Mutations in a minibinder against an EVE domain-containing protein

The target is an EVE domain-containing protein from Linum, and the binder is a designed minibinder of 63 residues.

Target sequence: MMTMRGKDEKRFWLLKTEAAEWSWEDQAANGGLSNWDGVKNKQAQKNLKSMRIGDLCFFYHSGARARRVVGVVTVAKEWHEATGAVDVMAVGEMRRPVDLKEMKADGGLQGFVLFRQPRLSVVAVPVEVWERVCELGGGFQGDGKAAGGGEED

Starting binder sequence: QPDFLSEEEADKKFKYFPEARRAYLNYVAAQESGGAPPSPPSAAYASYGGDDDDDDDDDDDDQ

Co-folded model of the target and the binder:
């Protein structure tokens, strides 16, 4: 009866954006806020419709160069039909960007859908994948942990 | 379902992410002021030209 706790309370996602068009810096320069309304792929829209307020998303730079997770946003407004969008708010930068090559080389990330569906711009991220990518990047600003693996000494 | 979480609900949702909680409350305040959130340009979402390439040698990952 109490077996359902925690598994569906918070979900994790990855949002692809071409950095030349809308980068993490562009997000930050706009108050950390964006209306994610340009997703036309039906599978990606299905993922957006599943998002809840408080879900966390990796902000992933796609395109020809520097394919990497650079930051984390949170879902601030769930899918609204008028714009076909969710709203997301910036939470914080990854302490170290996590390159696609680095993720592919990690044995703990085999089977991550990102590697198999390069055209899917909104990707579901299982909690164990989320945690592993965060480990690779040293966590993110605002993760509630005192710079966990980021000891400088 | 309300469009915005209350502060109590936000505290629960973001209890391990205090910067996310602050960001969310700032979002609510901005929406109550009537500002429209900015939208990335359509080209930012394009995946068929940029995401379908294989610059990486990922198909040589025989394990």
């Amino acid at each position: 009866m109490m077996t359902m706790r925690g598994k569906d309370e918070k979900r994790f996602w990855l949002l692809k954006t071409e950095a030349a068009e809308w980068s993490w810096e562009d997000q930050a320069a706009n108050g950390g806020l964006s209306n994610w309304d340009g997703v036309k792929n039906k599978q990606a829209q299905k993922n957006l419709k599943s998002m809840r307020i408080g879900d966390l998303c990796f902000f992933y730079h796609s395109g020809a160069r520097a394919r990497r997770v650079v930051g984390v946003v949170t879902v601030a407004k769930e899918w609204h039909e008028a714009t076909g969008a969710v709203d997301v708010m910036a939470v914080g930068e990854m302490r170290r960007p996590v390159d696609l090559k680095e993720m592919k080389a990690d044995g703990g990330l085999q089977g991550f859908v990102l590697f198999r569906q390069p055209r899917l711009s909104v990707v579901a991220v299982p909690v164990e994948v989320w945690e592993r990518v965060c480990e690779l990047g040293g966590g993110f600003q605002g993760d509630g942990k005192a710079a966990g693996g980021g000891e400088e000494d | 379902q309300p469009d915005f979480l209350s502060e109590e609900e936000a505290d629960k949702k973001f209890k391990y992410f205090p910067e996310a909680r602050r960001a969310y409350l700032n979002y609510v305040a901005a929406q109550e002021s009537g500002g429209a959130p900015p939208s990335p340009p359509s080209a930012a979402y394009a995946s068929y030209g940029g995401d379908d390439d294989d610059d990486d040698d990922d198909d040589d990952d025989d394990q």

Everything said here about structure and binding is the output of a prediction model, and no experiment has tested any of it.

The first mutant carries proline in place of Ser39 and glutamate in place of Asp58, both in loops of the binder. In the starting sequence Ser39 hydrogen-bonds to the target's Asn35 and Asp37, while Asp58 has no steady contact with the target. The pair is computed to be unfavorable, and the starting sequence stays as the parent sequence. The model no longer places the binder with confidence, so there are no new contacts to read. A likely reason is that proline lacks the hydroxyl group serine uses for hydrogen bonding.

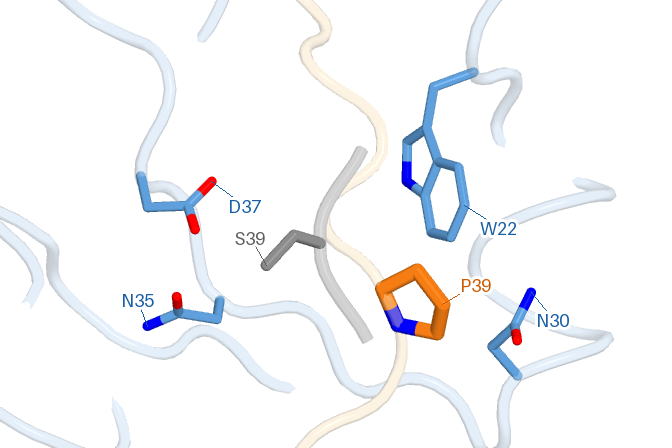
Proline (orange) in place of the binder's Ser39 (gray), laid onto the earlier design's pose, with the target's Trp22, Asn30, Asn35 and Asp37 in blue. The close-ups each come from a single predicted structure, whose polar contacts are dashed; the text counts only contacts that most of the models share.

The next mutant has alanine in place of Glu19, on the binder's second helix, and alanine in place of Pro38, in the loop that follows it. Glu19 lies against the target's Gly142. Pro38 packs against the target's Asn30 and Leu33, and its backbone hydrogen-bonds with the backbone of the target's Asn35. This mutant is expected to be a stronger binder than the parent sequence, and both mutations are carried forward. Ala19 still touches Gly142, and Ala38 keeps the backbone hydrogen bond while resting on the target's Trp22 and Asn30. Elsewhere, the binder's Phe14 gains contact with the target's Ile53, and its Ala20 with Thr74. Glu19 had no charged partner on the target, so losing its charge probably costs little, but the two mutations can't be separated.

Arginine in place of Lys13, on the first helix, is then combined with tyrosine in place of Asp60, near the end of the chain. Lys13 only grazes the target's Lys10, Ile53 and Gly54, and Asp60 has no steady contact. The combination is computed to be favorable, and it becomes the new parent sequence. The side chain of Arg13 now hydrogen-bonds to the backbone of the target's Ile53, while its own backbone hydrogen-bonds to the target's Lys10. Tyr60 makes only a glancing contact with the target's Arg119. Arginine has more hydrogen-bonding groups than lysine, which may explain the firmer hold at position 13, though Tyr60 arrived with it.

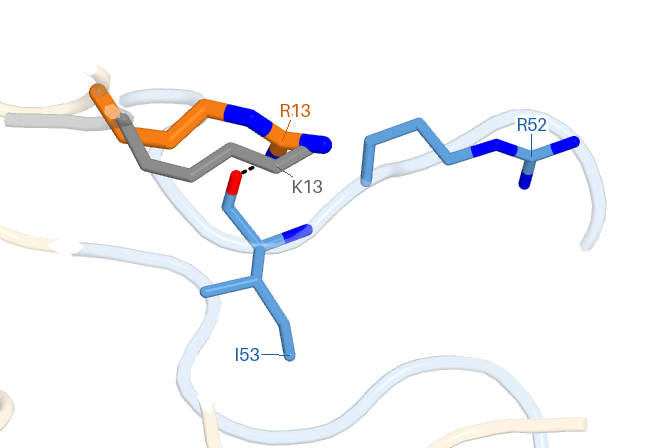
Arginine in place of the binder's Lys13, with the target's Arg52 and Ile53.

Four mutations come together in the following mutant: glutamine in place of Pro2, tyrosine in place of Arg13, proline in place of Ser39 and aspartate in place of Gln63. Pro2 and Gln63 have no steady contact with the target. Arg13 holds the target's Lys10 and Ile53 as just described, and Ser39 hydrogen-bonds to the target's Asn35 and Asp37. The mutant is expected to be a much weaker binder, and the parent sequence is kept. The model finds no reliable placement for it. Proline at position 39 again removes a hydrogen-bonding hydroxyl, which may contribute, but the effect can't be divided among the four.

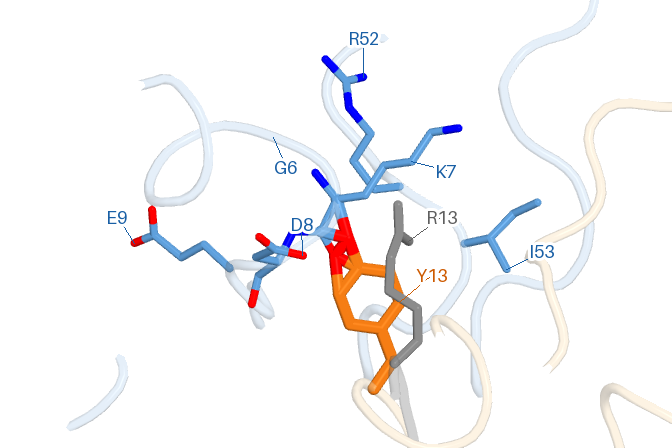
Tyrosine in place of the binder's Arg13, with the target's Gly6, Lys7, Asp8, Glu9, Arg52 and Ile53.

Another mutant puts lysine in place of Tyr27, on the second helix, and glutamate in place of Asp53, in the long acidic loop. Tyr27 is one of the binder's busiest residues: it packs against the target's Leu33, Ala76, Lys77, Asp87 and Met89, and hydrogen-bonds to Asp87. Asp53 merely brushes the target's Pro118. The change is computed to be highly unfavorable, so neither mutation is kept. The predicted complex loses its definition altogether. Lysine could in principle pair with the acidic Asp87, but it gives up the aromatic ring that covers so much of this surface, and that is the likelier source of the loss.

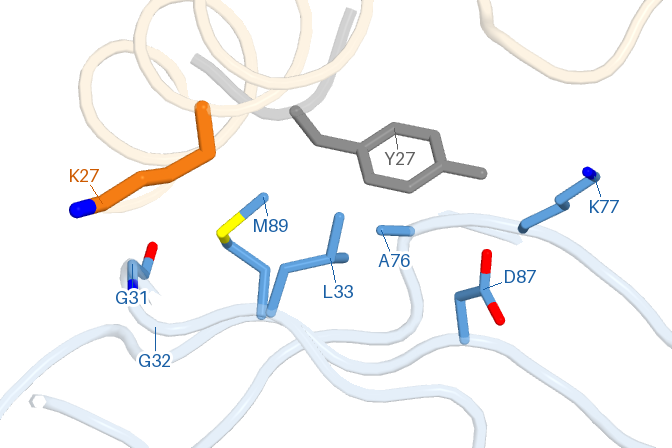
Lysine in place of the binder's Tyr27, with the target's Gly31, Gly32, Leu33, Ala76, Lys77, Asp87 and Met89.

The next mutant combines valine in place of Leu5, methionine in place of Tyr24, arginine in place of Pro37 and phenylalanine in place of Pro40. Leu5 packs against the target's Ile53, and Tyr24 against Ile53 and Ala76. In the loop after the second helix, Pro37 rests on the target's Leu33 and Asn35, and Pro40 on Trp22, Ser34 and Trp36. Together the mutations are expected to reduce affinity sharply, and the parent sequence stands. No dependable contacts can be read from the model. One plausible contributor is Arg37, which brings a charge to a spot beside the apolar Leu33, but no single mutation can be blamed.

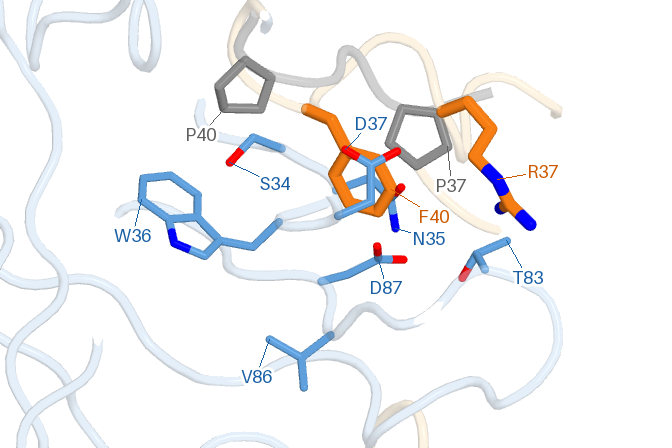
Phenylalanine in place of the binder's Pro40 and arginine in place of its Pro37, laid onto the earlier design's pose, with the target's Ser34, Asn35, Trp36, Asp37, Thr83, Val86 and Asp87.

Position 40 changes again in a mutant with arginine in place of Pro40 and histidine in place of Pro18. Pro18, on the second helix, has no steady contact with the target in the parent sequence, whereas Pro40 packs against the target's Trp22, Ser34 and Trp36. The model computes a large unfavorable effect, and both prolines stay. Once more the binder has no trustworthy position on the target. Arginine replaces a compact, apolar ring with a long, charged chain where the target offers two tryptophans, which probably suits them less well, though His18 may also play a part.

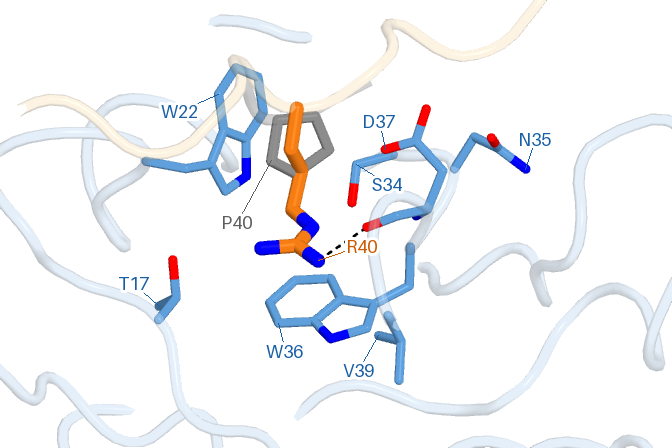
Arginine in place of the binder's Pro40, with the target's Thr17, Trp22, Ser34, Asn35, Trp36, Asp37 and Val39.

Now isoleucine takes the place of Ala38 and methionine the place of Pro41, both in the same loop. Ala38 packs against the target's Asn30 and shares a backbone hydrogen bond with Asn35; Pro41 packs against the target's Glu21 and Trp22. This mutant is expected to be a weaker binder, and the parent sequence is retained. Met41 reaches the target's Trp22 and Trp36, but Ile38 only skims Asn35, and the whole binder shifts. The binder's Ala44 loses its backbone hydrogen bond with the target's Glu18 and its contact with Glu21, and Tyr45 loses Trp36. The bulkier pair may push the loop out of place, although the model doesn't show which of the two matters more.

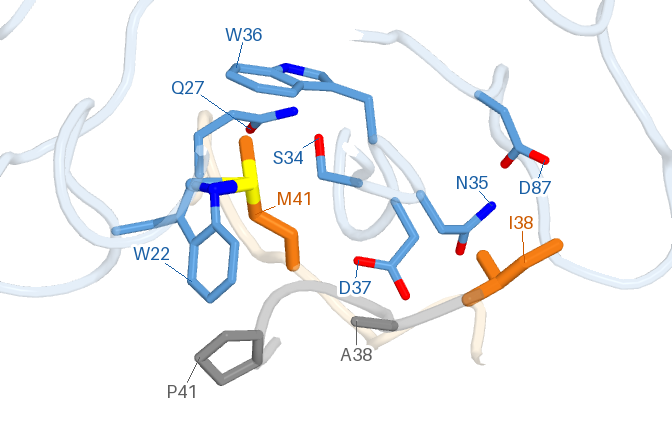
Methionine in place of the binder's Pro41 and isoleucine in place of its Ala38, with the old binder laid onto the new pose and the target's Trp22, Gln27, Ser34, Asn35, Trp36, Asp37 and Asp87.

Serine in place of Leu5, glutamine in place of Arg13, serine in place of Tyr45 and glutamate in place of Asp51 make up the next mutant. Leu5 packs against the target's Ile53, and Arg13 hydrogen-bonds to Lys10 and Ile53. Tyr45 packs against the target's Trp36, Gly38 and Val39, and its side chain hydrogen-bonds to the backbone of Asp37 and Gly38. Asp51 forms a salt bridge with the target's Arg67. The set is computed to be strongly unfavorable and is dropped. The model can't settle on a pose. Two of the changes replace large apolar or aromatic side chains with small, polar serine, which likely strips away packing, but the four remain entangled.

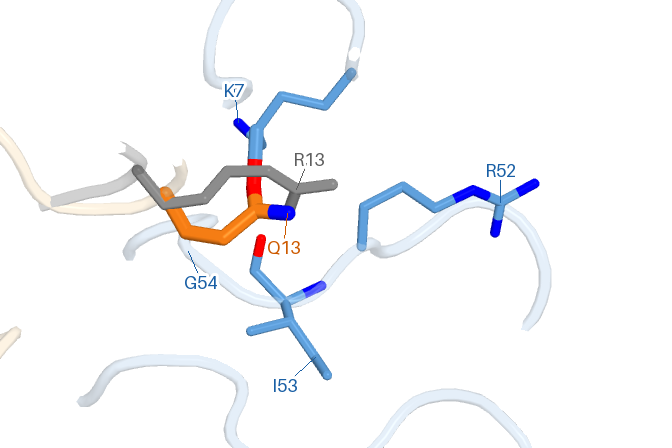
Glutamine in place of the binder's Arg13, with the target's Lys7, Arg52, Ile53 and Gly54.

A run of the loop is rewritten in the following mutant: threonine in place of Pro40, tryptophan in place of Pro41, phenylalanine in place of Ala44 and methionine in place of Tyr45. The two prolines cover the target's Trp22, with Pro40 also on Ser34 and Trp36 and Pro41 also on Glu21. Ala44 shares a backbone hydrogen bond with the target's Glu18 and touches Glu21, and Tyr45 holds the stretch from Trp36 to Val39. The mutant is expected to reduce affinity, and the parent sequence remains. Some contacts do form: Thr40 touches the target's Trp22 and Trp36 and makes backbone hydrogen bonds to Asn35 and Asp37, Trp41 packs on and hydrogen-bonds to Glu21, and the binder's Pro37 reaches Asp87. But the pose shifts, Phe44 hardly meets Glu21, Ala43 loses Glu21, and Met45 has no steady contact. Methionine has neither the ring nor the hydroxyl of Tyr45, which may account for part of the loss.

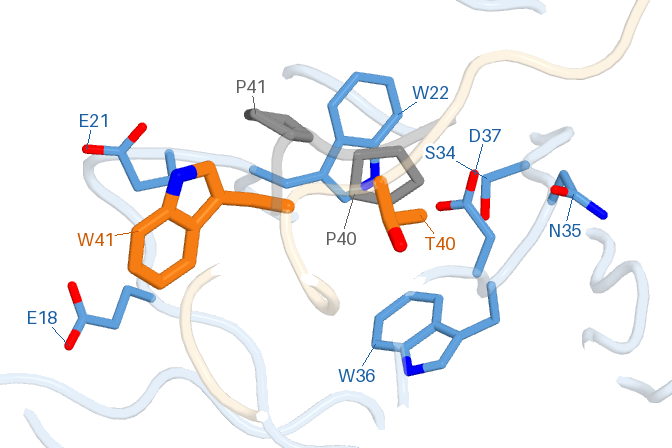
Threonine in place of the binder's Pro40 and tryptophan in place of its Pro41, with the target's Glu18, Glu21, Trp22, Ser34, Asn35, Trp36 and Asp37.

The next mutant has glutamate in place of Arg13, tyrosine in place of Phe14, aspartate in place of Ala38 and glutamate in place of Asp52. Arg13 hydrogen-bonds to the target's Lys10 and Ile53, and Phe14 packs against Ile53, Gly54 and Thr74. Ala38 touches the target's Asn30 and pairs with the backbone of Asn35, while Asp52 barely meets Arg67. The result is computed to be unfavorable, and none of the four is kept. The binder moves, and new polar contacts appear: Glu13 forms a salt bridge with the target's Arg5, packs on Met4 and keeps the backbone hydrogen bond to Lys10, while Tyr14 hydrogen-bonds to Thr74 and to the backbone of Gly54 and Val75. Asp38 keeps only its backbone hydrogen bond, Glu52 has no steady contact, and the binder's Ala43 leaves the target's Glu21. Both helix residues lose the apolar Ile53, and the added polar contacts may not repay that.

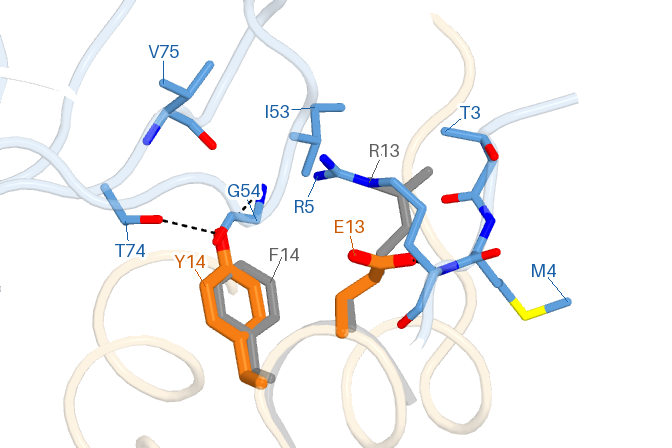
Glutamate in place of the binder's Arg13 and tyrosine in place of its Phe14, with the target's Thr3, Met4, Arg5, Ile53, Gly54, Thr74 and Val75.

Histidine in place of Pro2 and phenylalanine in place of Tyr24 come next. Pro2 has no steady contact with the target, and Tyr24, on the second helix, packs against the target's Ile53 and Ala76. The mutant is expected to be a far weaker binder, so the parent sequence continues. The modelled interface is too uncertain to describe. The contacts don't explain so large an effect: phenylalanine keeps the aromatic ring, and the tyrosine hydroxyl had no hydrogen bond to the target.

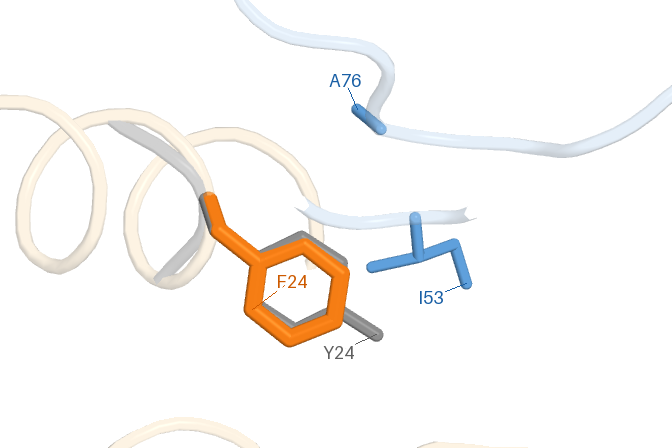
Phenylalanine in place of the binder's Tyr24, with the target's Ile53 and Ala76.

Two lightly engaged residues change in the mutant with histidine in place of Gln31 and serine in place of Asp52. Gln31, on the second helix, grazes the target's Leu33, and Asp52, in the acidic loop, grazes Arg67. The pair is computed to be unfavorable and isn't adopted. His31 still only grazes Leu33, and Ser52 now brushes the target's Arg119. The pose shifts, and the binder's Ala38 and Ala44 lose their packing on the target's Asn30 and Glu21. Serine lacks the negative charge that aspartate offers to a basic patch, which is one possible cause.

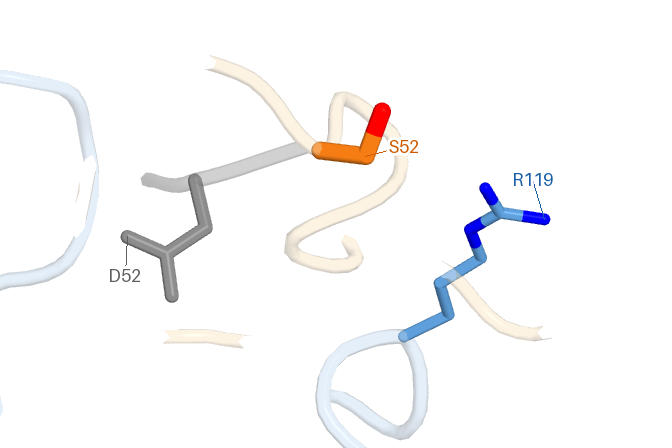
Serine in place of the binder's Asp52, with the old binder laid onto the new pose and the target's Arg119.

Glutamine then replaces both Ala38 and Gly50. Ala38 packs against the target's Asn30 and pairs with the backbone of Asn35; Gly50 uses its backbone to hydrogen-bond to the target's Arg67. Predicted affinity is essentially unchanged, and the parent sequence is kept. Gln38 and Gln50 make the same contacts as the residues they replace. Since the hydrogen bonds at both positions come from the binder's backbone, a new side chain probably has little to disturb. A long side chain at position 38 is evidently no obstacle in itself.

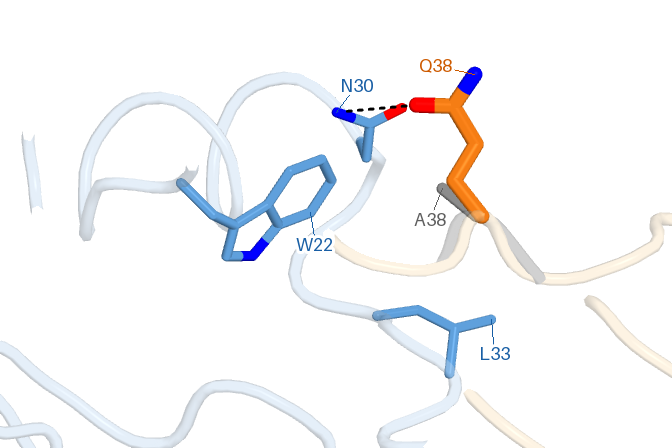
Glutamine in place of the binder's Ala38, with the target's Trp22, Asn30 and Leu33.

Glutamate in place of Phe17, in the turn between the two helices, is paired with alanine in place of Ser42. Phe17 packs against the target's Lys10, Leu56, Phe140 and Asp143, while Ser42 has no steady contact. The mutant is expected to enhance affinity, and both mutations enter the parent sequence. Glu17 forms a salt bridge with the target's Lys10 and still touches Leu56, though it gives up Phe140 and Asp143. Ala42 remains without contact, and the backbone hydrogen bond from the binder's Arg13 to Lys10 disappears. The opposite charges of Glu17 and Lys10 offer a simple explanation, with Ala42 an untested partner.

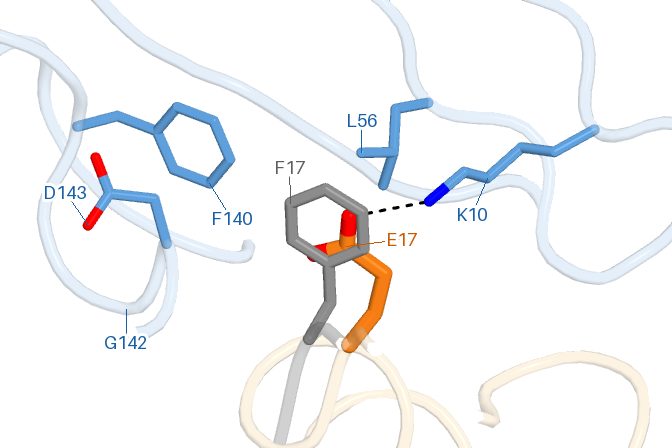
Glutamate in place of the binder's Phe17, with the target's Lys10, Leu56, Phe140, Gly142 and Asp143.

The following mutant has valine in place of Ala20 and histidine in place of Tyr45. Ala20, on the second helix, packs against the target's Thr74 and Val91. Tyr45 packs against the target's Trp36, Gly38 and Val39, and its side chain hydrogen-bonds to the backbone of Asn35, Asp37 and Gly38. The model computes an unfavorable effect, and neither change is kept. Val20 makes the same contacts as alanine, but His45 keeps only Trp36, Val39 and the hydrogen bond to Asp37. As the pose shifts, the binder's Ala44 gains the target's Trp22, Arg13 loses a salt bridge with Glu78, and Phe14 loses Ile53 and Thr74. Histidine's smaller ring probably covers less of the target, though Val20 could also have moved the helix.

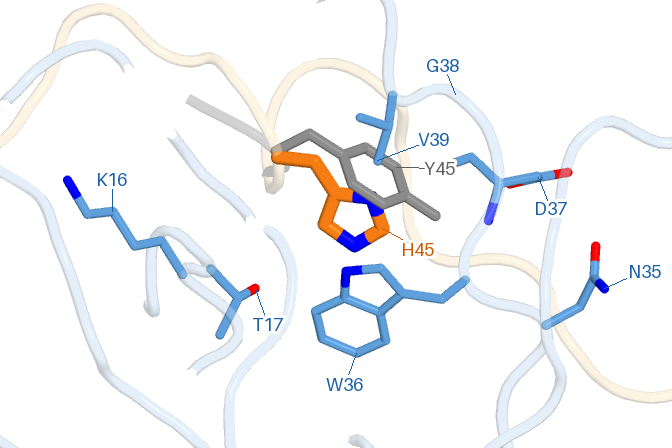
Histidine in place of the binder's Tyr45, with the target's Lys16, Thr17, Asn35, Trp36, Asp37, Gly38 and Val39.

Serine in place of Ala43 and arginine in place of Ser47 are tested together. Ala43 packs against the target's Glu21, and Ser47 just touches Arg119. The mutant is expected to bind about as well as the parent sequence, which is left as it is. Ser43 adds a hydrogen bond to Glu21, and Arg47 forms a salt bridge with the target's Glu18. Polar groups must give up water to make such contacts, which may cancel the benefit.

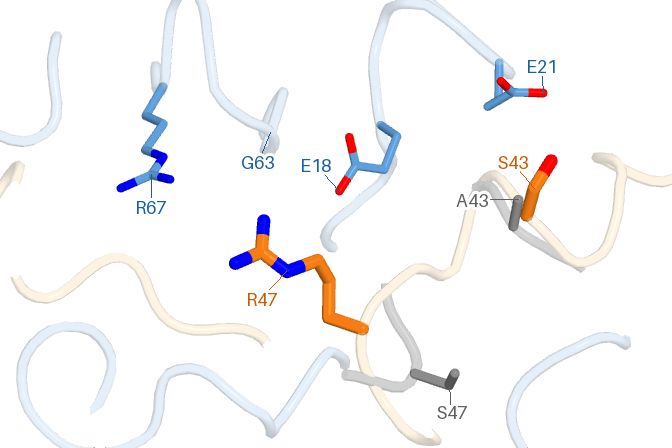
Arginine in place of the binder's Ser47 and serine in place of its Ala43, with the target's Glu18, Glu21, Gly63 and Arg67.

Arginine in place of Lys12, on the first helix, is joined by proline in place of Ala38, which restores the starting residue there. Lys12 lightly touches the target's Asp8; Ala38 packs against Trp22 and Asn30 and pairs with the backbone of Asn35. No meaningful change in affinity is predicted, and the parent sequence is kept. Arg12 gains a salt bridge with Asp8, and Pro38 keeps the backbone hydrogen bond while trading the target's Trp22 for Leu33. The binder's Glu17 loses its contact with Leu56, so a small gain and a small loss may offset each other.

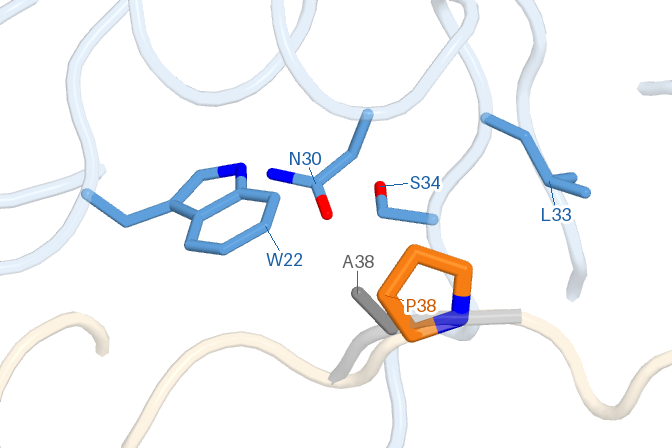
Proline in place of the binder's Ala38, with the target's Trp22, Asn30, Leu33 and Ser34.

Another mutant has arginine in place of Asn26, leucine in place of Ala30, valine in place of Gly35 and tyrosine in place of Asp55. Asn26 and Asp55 only brush the target, at Met89 and Arg67 respectively, and Ala30 and Gly35 have no steady contact. The four together are computed to be favorable, and all are carried forward. Arg26 now packs against the target's Met89, Tyr55 packs against Pro118, and Leu30 lightly touches Gly31, Leu33 and Met89. Val35 remains without contact. The binder's Pro37 gains the target's Ser34, while Ser39 loses its hydrogen bond to Asn35 but keeps the one to Asp37. Larger side chains where the binder hardly touched the target probably add packing, but the share of each is unknown.

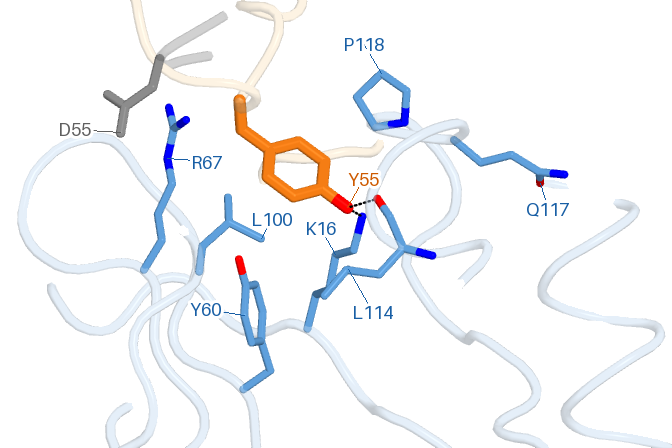
Tyrosine in place of the binder's Asp55, with the old binder laid onto the new pose and the target's Lys16, Tyr60, Arg67, Leu100, Leu114, Gln117 and Pro118.

This mutant is the best of the run, and it is predicted to be a far stronger binder than the starting sequence. It differs from the start by Ala19, Ala38, Arg13, Tyr60, Glu17, Ala42, Arg26, Leu30, Val35 and Tyr55.

Final binder sequence: QPDFLSEEEADKRFKYEPAARRAYLRYVALQESGVAPASPPAAAYASYGGDDDDYDDDDYDDQ

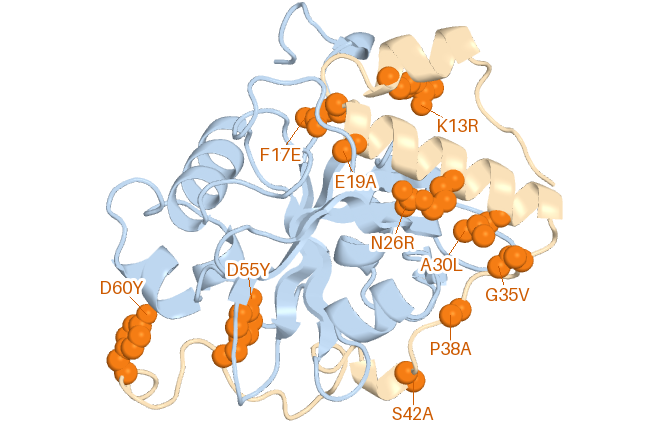
The whole final complex, with the target in pale blue, the binder in pale orange and the side chains that differ from the start as orange spheres.

For this target, the predictions favor a binder that keeps aromatic and apolar side chains on the second helix and in the loop after it. Tyr27 covers the target's Leu33, Ala76 and Met89 and hydrogen-bonds to Asp87, and Tyr24 covers Ile53 and Ala76. Every mutant that changes either one is predicted to be much weaker, even with phenylalanine at 24. In the loop, Pro40 and Pro41 sit on the target's Trp22, and Tyr45 on Trp36 and Val39. Every replacement tried at these three positions appears in a weaker mutant, always alongside other mutations, so the advice to keep them is sound but not proven residue by residue. The same caution applies to keeping Leu5 and Phe14 near the target's Ile53, and the serine hydroxyl at 39 near Asp37.

Charge is best matched to its surroundings. An acid at position 17 suits the target's Lys10, and arginine at 13 suits the backbone of Ile53 and the acidic Glu78; tyrosine, glutamine and glutamate at 13 all occur in weaker mutants. Position 38 is more forgiving: alanine, glutamine and proline are predicted to serve about equally well, while isoleucine and aspartate appear only in weaker combinations. Larger side chains at lightly engaged sites such as 26, 30 and 55 look worth trying. What to avoid is charge against the target's tryptophans, loss of the aromatic rings at 24, 27 and 45, and the assumption that a new hydrogen bond or salt bridge will by itself improve predicted affinity.